The starting design is a 115-residue nanobody that sits against the beta strands of its target, small ribosomal subunit protein eS24 from Candidatus Bathyarchaeota.

Target sequence: MEIKFVSVKKNPLLNRKEVDFLIEQYSTKTPSRLEVKRKIAAEMKSSEETVFVKKMKTLTGSNITVGIANIYETSKIAELIEPEHIKKRNLKKEKKEEEAKK

Starting nanobody: QVQLQESGGGLVQAGGSLRLSCAASGSISSTWIMTWYRQAPGKQREWVATMYSNGSPAYASSVEGRFTLSRDNAKNTVYLQMNSLKPEDTAVYYCNLLTEEGDYWGQGTQVTVSS

Here is the predicted structure of the unmutated complex.
């Protein structure tokens, strides 16, 4: 998949970057949040633990997915700031992957 | 919570112009993405145009060159200027706002282009 960061805004009060992005898909499958999280971390030269995908949406009738993410300076800052439901969502997906590998 | 109101729809002759507005109530201080969709009777809803939080627009190929997005940050309003309208542009137009807190939709505004 190819990701494009359309807007990148630094928020120094929260020690994070706030981004909106688009993904063009040439396949029929919408990318998962985990796939997108990993791609953002790679492109931004950050760790996966500091990247939080907040919302993603496929633009109906197109091959484009748009989304919003926060990228923190450290995982400690992210843990203080990110809402519990976002942290739970990330944790649940990681547990699923570990269980599948067994 | 954010609420959206579309306006500016109506009946227009082919070749004419309309300007749609999508006004957002509430404070939108975070990153957001505003998208216009349209749906003609019996057809699937389709993407028309998207404005990103930095003001950058993107358009579907069917409308590129004819439709233009703009915004007024003071009024929290995004405009869709529709020029050179065709009967194929007849649809209900919906605005959608994607924020980190939610995915919000307006009720839609009817655009009818007569031949």
């Amino acid at each position: 998949m190819e990701i494009k960061f359309v807007s990148v805004k630094k928020n120094p009060l929260l020690n994070r970057k706030e981004v909106d992005f688009l993904i063009e898909q040439y396949s029929t499958k919408t990318p998962s949040r985990l796939e997108v999280k990993r791609k953002i971390a790679a492109e931004m030269k950050s760790s996966e633990e500091t990247v939080f995908v907040k919302k993603m949406k496929t633009l109906t009738g197109s091959n484009i997915t748009v989304g919003i993410a926060n990228i923190y300076e450290t995982s400690k800052i992210a843990e203080l700031i990110e809402p519990e439901h976002i942290k739970k969502r990330n944790l649940k997906k990681e547990k699923k992957e570990e269980e599948a590998k067994k | 919570q954010v609420q959206l109101q579309e306006s500016g729809g109506g009946l227009v002759q082919a070749g004419g112009s309309l300007r749609l507005s999508c006004a957002a109530s509430g404070s939108i201080s975070s990153t957001w993405i505003m998208t216009w969709y349209r749906q003609a009777p019996g057809k699937q809803r389709e993407w028309v145009a998207t404005m990103y939080s930095n003001g950058s627009p993107a358009y579907a190929s069917s409308v590129e060159g004819r439709f233009t997005l703009s915004r007024d940050n003071a009024k929290n309003t995004v405009y869709l200027q529709m020029n050179s309208l065709k009967p194929e542009d007849t649809a209900v137009y919906y605005c959608n706002l994607l924020t980190e807190e939610g995915d919000y939709w307006g009720q839609g505004t009817q655009v009818t282009v007569s031949s």

All structures and binding effects here are computed predictions, not measurements.

In the binder's CDR1 loop, T31 and I33 lie against target I68. In CDR2, Y52 covers a hydrophobic patch formed by target V6, L22 and V66, while CDR3 meets target lysines K54, K55 and K57. Framework residues Y37 and W47 rest on the target loop around L59. Each mutant is compared with the baseline, the best design so far, and its mutations carry forward only if it becomes the new baseline.

## Positions 52, 54 and 100

Binder Y52 covers the hydrophobic patch, N54 hydrogen-bonds to target V6's backbone, and E100 to target N70. Do Y to F at position 52, N to L at 54 and E to D at 100 improve the fit?

No, predicted binding worsens. D100 gains a salt bridge to target K55, but both hydrogen bonds disappear and the binder shifts, which may outweigh the gain.

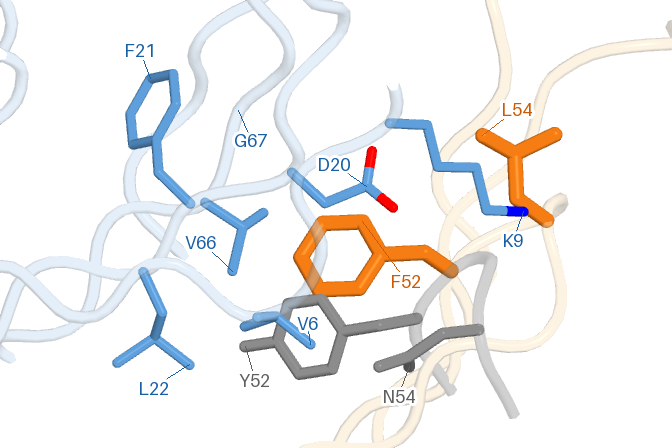
Y to F at 52 and N to L at 54 near target V6, D20 and V66, with old side chains gray, new ones orange and target residues blue. Each close-up shows one of several predicted models, with close polar atoms joined by dashes; the text goes by what most predictions agree on, which may be fewer bonds.

## Positions 53 and 96

Binder S53 hydrogen-bonds to target S7 and D20, and N96 to target K57. Do S to N at position 53 and N to V at 96 leave binding intact?

No, predicted binding is badly impaired. Neither newcomer keeps a stable contact, and the binder moves, pulling its I33 off target I68. The lost bonds may have helped position it.

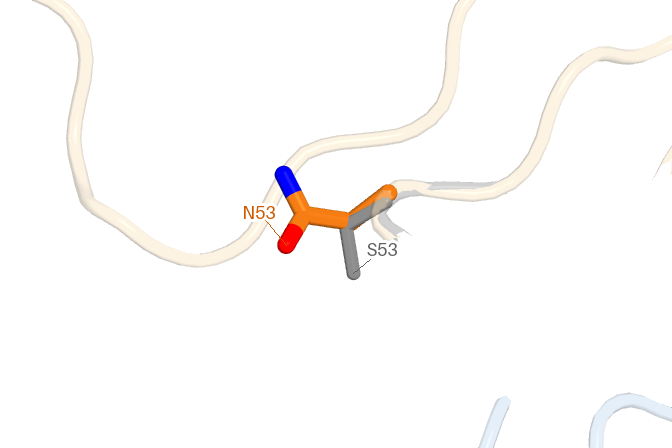
S to N at 53, with the old binder overlaid on the new pose.

## Positions 96, 98 and 102

Binder N96 bonds to target K57, while L98 leans on target K55 and G102 grazes it. Before ordering N to D at position 96, L to F at 98 and G to D at 102, should we expect harm?

Yes, modelled binding suffers. D96 pairs with target K57, and F98 spreads onto target G67 and I68, which binder I33 loses. The larger ring may be displacing a useful neighbor.

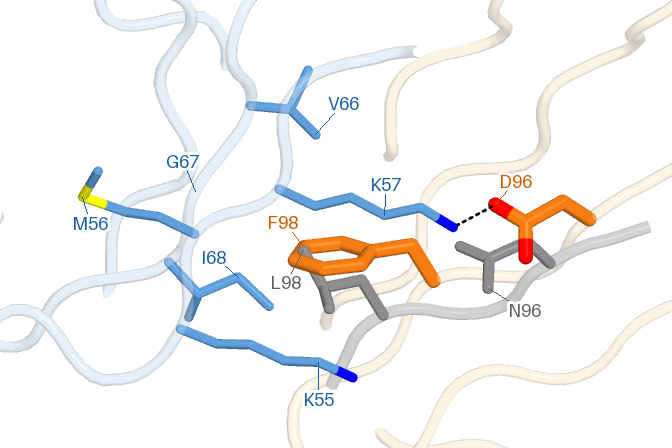
L to F at 98 and N to D at 96, near target K55, K57 and I68.

## Positions 31 and 52

Binder T31 touches only target I68, and Y52 covers the hydrophobic patch and target D20. Would you expect T to R at position 31 and Y to F at 52 to loosen the hold?

No, the predicted hold tightens, and this becomes the baseline. R31 lies along target E18 and hydrogen-bonds to target N70 and the backbones of V19 and A69, while F52 keeps the patch covered. Arginine's reach plausibly outweighs repulsion from nearby target R16, though neither mutation is tested alone.

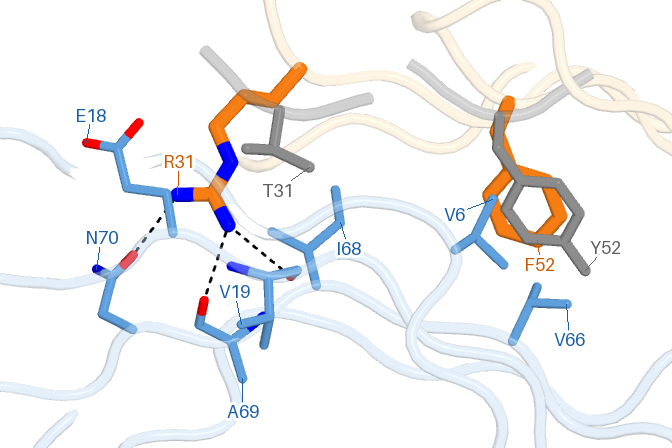
T to R at 31 and Y to F at 52, with target E18, V19, V66, A69 and N70.

## Positions 28, 58 and 99

Binder I28 has no lasting contact, A58 grazes target L22, and T99 brushes target K55. Is the binder improved by I to V at position 28, A to R at 58 and T to I at 99?

It appears not; the prediction hardly moves. R58 settles against target L22 and binder E100 pairs with target K54, but these additions seem to be worth little.

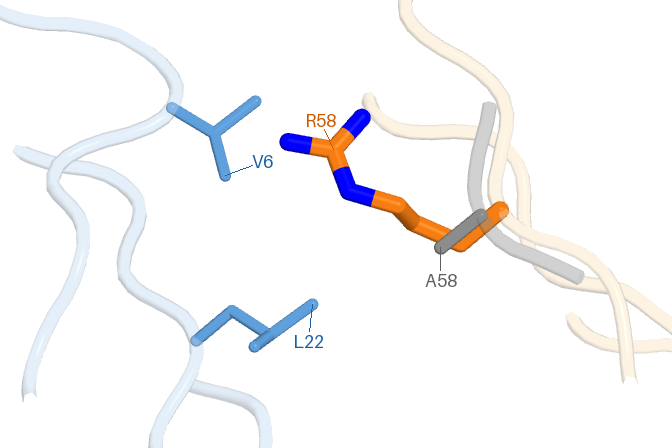
A to R at 58, beside target V6 and L22.

## Positions 50, 98 and 100

Binder T50 skims target L59, L98 rests on target K55, and E100 grazes target K54. True or false: with T to M at position 50, L to Y at 98 and E to W at 100, the binder falls behind the baseline.

True, it is predicted to bind far less well. No reliable pose emerges, so contacts cannot explain the loss, though bulkier side chains may crowd the interface.

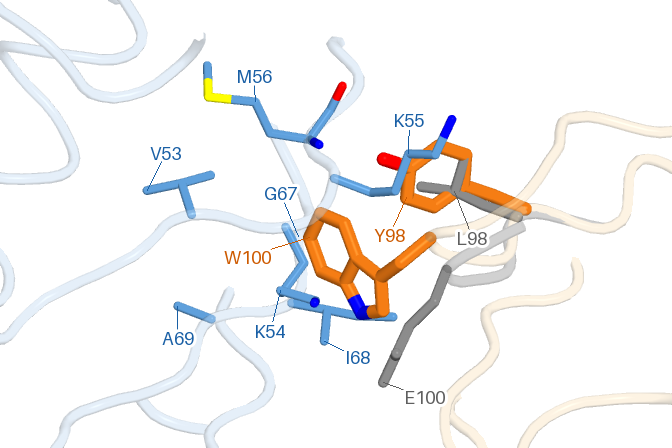
E to W at 100 and L to Y at 98, overlaid on the earlier pose near target K54, K55 and I68.

## Positions 34, 99 and 101

Binder M34 makes no stable contact, while T99 and E101 just brush target K55. Do M to L at position 34, T to I at 99 and E to D at 101 make a better partner for the target?

Yes, computed binding improves, giving a new baseline. Binder L98 now reaches target K57 and D101 grazes target H85, but such small changes do not explain the gain.

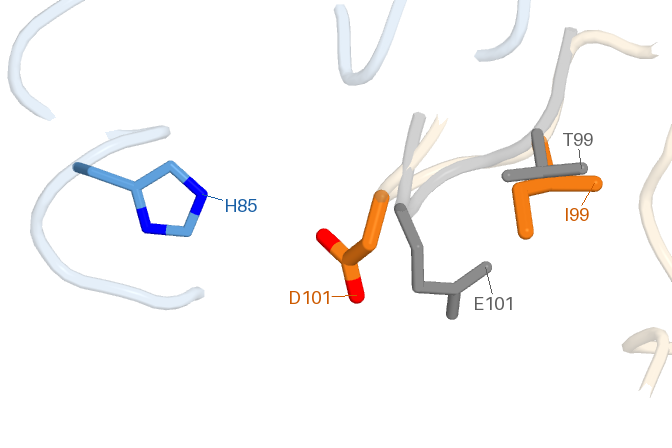
T to I at 99 and E to D at 101, with target H85.

## Positions 31, 33 and 52

Binder R31 bonds to the target backbone, I33 sits on target V66 and G67, and F52 covers the patch. Does binding survive R to K at position 31, I to N at 33 and F to Y at 52?

No, predicted binding falls sharply, with no dependable pose. Lysine may be unable to reproduce arginine's hydrogen bonds, and polar asparagine probably suits target V66 poorly.

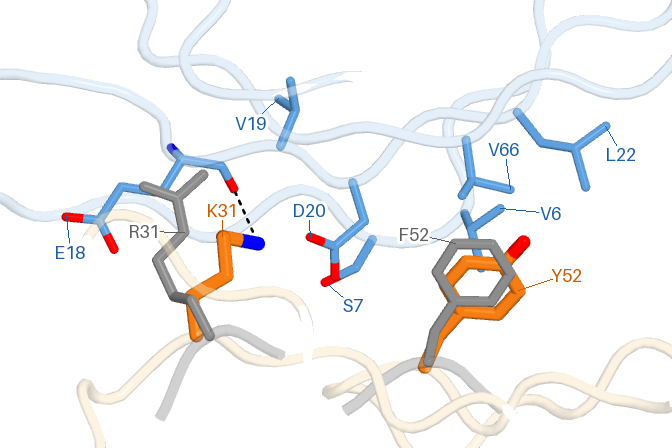
R to K at 31 and F to Y at 52, near target V6, E18 and D20.

## Positions 33 and 99

Binder I33 contacts target V66 and G67, while I99 skims target K55. Does I to L at both positions 33 and 99 hurt?

Yes, predicted binding suffers. L99 stays peripheral, while L33 picks up target I68 and binder R31 loses it. Isoleucine's branching may fit better beside the arginine.

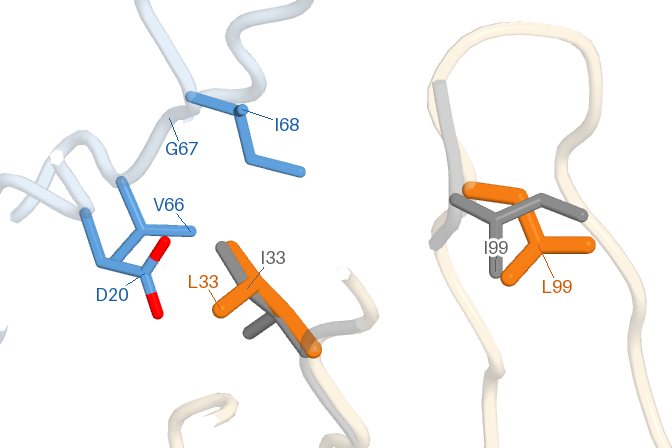
I to L at 33 and 99, with target V66, G67 and I68.

## Positions 56, 57 and 58

Binder S56 grazes target V6, P57 has no regular partner, and A58 brushes target L22. Would S to T at position 56, P to T at 57 and A to R at 58 loosen the grip?

No, the modelled grip tightens, and all three join the baseline. T56 presses on target V6, while R58 lies over target L22 and forms a salt bridge with target E24. The earlier mutant carrying R58 lacked that bridge and gained nothing, so the neighboring mutations may help orient it.

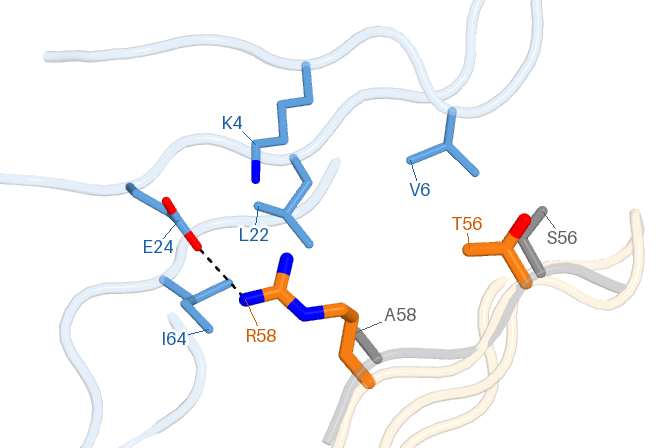
A to R at 58 and S to T at 56, near target V6, L22 and E24.

## Positions 33, 58 and 103

Binder I33 spans target V66 to I68, R58 pairs with target E24, and D103 with target K57. Is the design improved by I to L at position 33, R to F at 58 and D to Y at 103?

Apparently not; predicted binding is much worse. Both rings find surfaces to rest on, but the salt bridges vanish and L33 keeps only target V66. Any of these losses could contribute.

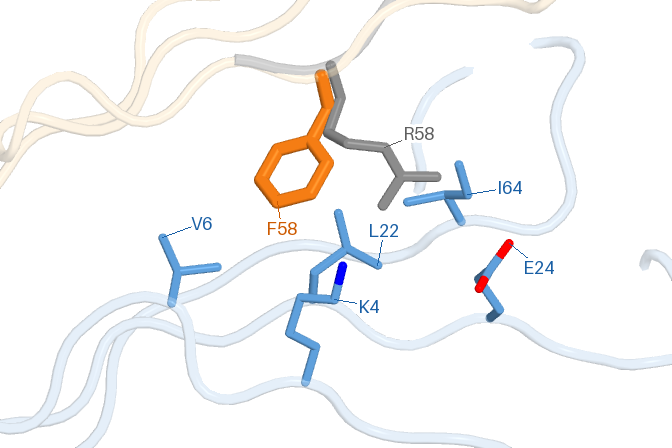
R to F at 58, among target K4, V6, L22 and E24.

## Positions 101 and 103

Binder D101 lightly touches target K55, and D103 pairs with target K57. True or false: D to H at position 101 and D to S at 103 weaken binding.

False; predicted binding is about as good, and the baseline stays. H101 remains marginal and S103 loses contact, suggesting that this salt bridge is dispensable.

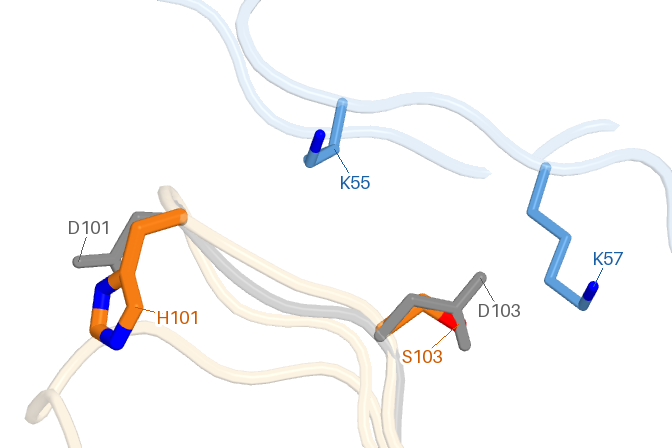
D to S at 103 and D to H at 101, with target K55 and K57.

## Positions 54 and 100

Binder N54 bonds to target V6's backbone, and E100 leans on target K54. Do N to A at position 54 and E to Q at 100 improve complementarity?

No, computed binding is essentially unchanged. A54 gives up the hydrogen bond while Q100 gains one to target N70. The changes may cancel, or both may matter little.

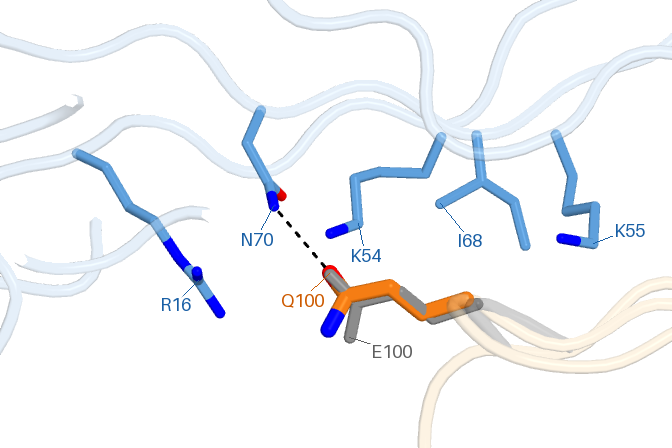
E to Q at 100, near target K54 and N70.

## Positions 52, 96 and 100

Binder F52 covers the patch, N96 grazes target K57, and E100 meets target K54. Do F to I at position 52, N to G at 96 and E to N at 100 preserve binding?

No, the prediction is far worse, and the binder's placement becomes uncertain. Isoleucine may underfill the patch, or glycine may loosen the base of CDR3.

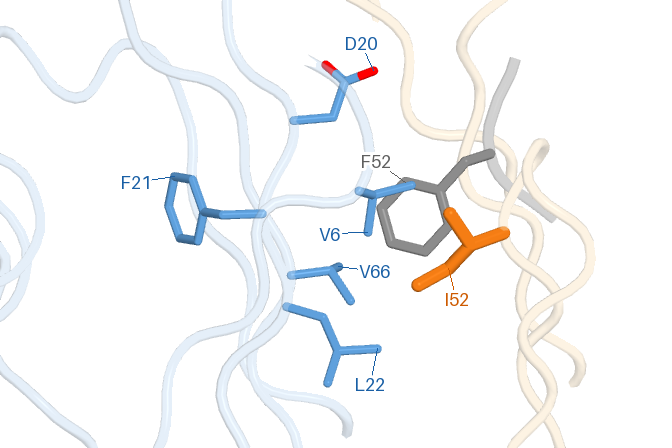
F to I at 52, with target V6, L22 and V66.

## Positions 58, 99 and 100

Binder R58 pairs with target E24, I99 skims target K55 and I68, and E100 touches target K54. Is there a cost to R to N at position 58, I to Y at 99 and E to Y at 100?

Yes, predicted binding suffers greatly. N58 keeps target L22 but cannot form the salt bridge, and the tyrosines add bulk without new partners. Either could be responsible.

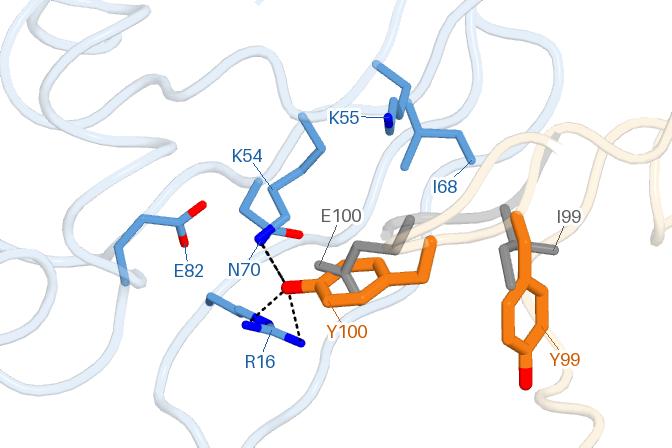
E to Y at 100 and I to Y at 99, near target K54, K55 and I68.

## Positions 31 and 103

Binder R31 bonds to target V19, A69 and N70, and D103 pairs with target K57. Would you expect R to Y at position 31 and D to Y at 103 to loosen the hold?

Yes, the predicted hold loosens drastically. Y31 rests on target E18 and I68 without hydrogen bonds, and Y103 on target K57. Since serine was tolerated at 103, losing arginine is the likelier cause, although tyrosine's bulk at 103 could also hurt.

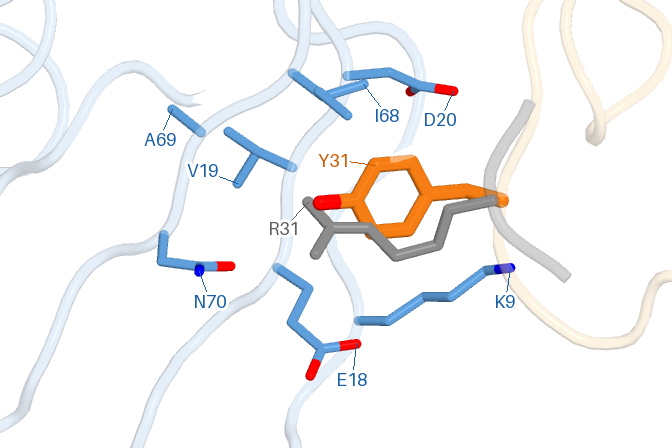
R to Y at 31, near target E18, I68 and N70.

## Positions 31, 52 and 58

Binder R31 holds the target backbone, F52 the patch, and R58 target E24. Is anything gained from R to K at position 31, F to I at 52 and R to Y at 58?

It seems not; modelled binding is far worse. There is no trustworthy pose to inspect, but disturbing three well-connected positions together is a plausible cause.

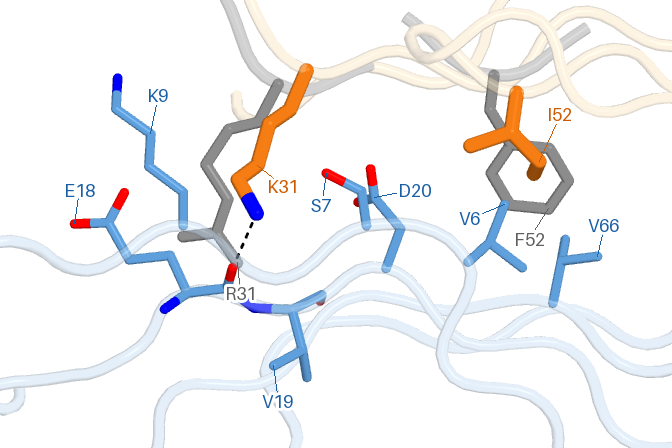
R to K at 31 and F to I at 52, with target V6, E18 and V66.

## Positions 31, 96 and 100

Binder R31 bonds to target V19, A69 and N70, N96 brushes target K57, and E100 meets target K54. True or false: R to Y at position 31, N to T at 96 and E to D at 100 set the binder back.

True, predicted binding is much weaker. Y31 hydrogen-bonds to target N70 and T96 to target K57, while D100 makes only glancing contact. The new bonds apparently cannot replace arginine's hold on the backbone.

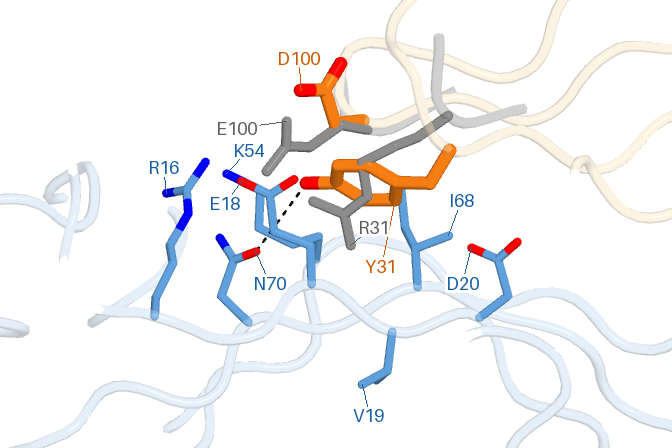
R to Y at 31 and E to D at 100, near target E18, K54 and N70.

## Positions 28 and 30

Neither I28 nor S30 in the binder consistently touches the target. Do I to V at position 28 and S to D at 30 improve the fit?

No, predicted binding stays about level, probably because both replacements also remain off the interface.

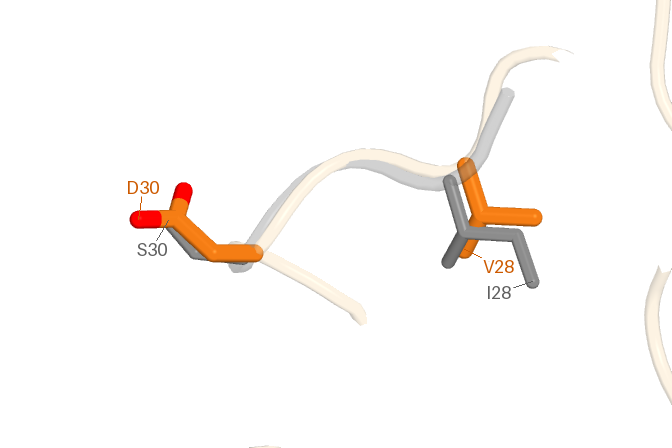
I to V at 28 and S to D at 30, with no target residue close enough to show.

## What this target wants

The best design overall is: QVQLQESGGGLVQAGGSLRLSCAASGSISSRWILTWYRQAPGKQREWVATMFSNGTTRYASSVEGRFTLSRDNAKNTVYLQMNSLKPEDTAVYYCNLLIEDGDYWGQGTQVTVSS

It carries T to R at position 31, M to L at 34, Y to F at 52, S to T at 56, P to T at 57, A to R at 58, T to I at 99 and E to D at 101. It is predicted to bind far better than the start, with a confidently modelled interface.

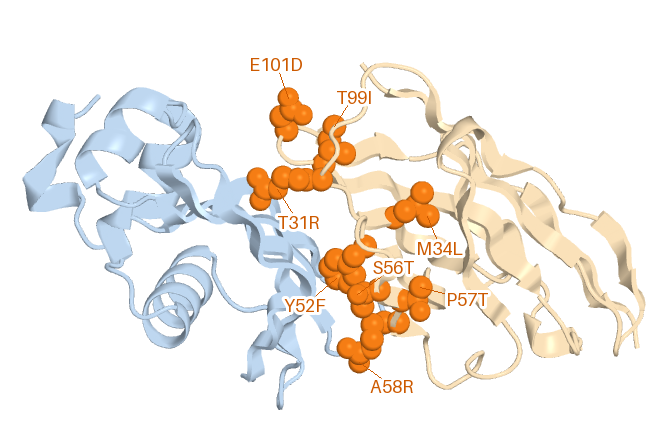
The final complex, with the target pale blue, the binder pale orange and the mutated side chains as orange spheres.

Because mutations came in groups, individual roles are inferences. The predictions favor a hydrophobic center flanked by arginines. Binder F52 supplies a ring for target V6, L22 and V66, with isoleucine alongside at 33. Binder R31 reaches the backbone of target V19 and A69, while R58, accompanied by threonines at 56 and 57, pairs with target E24. Framework Y37 and W47 hold the loop around target L59, though neither was varied.

The predictions tolerate some changes at binder positions 28, 30, 54, 100, 101 and 103, including losing the salt bridge to target K57. They argue against replacing either arginine or I33, putting isoleucine at 52, or adding large aromatic rings to CDR3. Mutants altering binder S53 or N96 also fare worse, so those residues are best kept.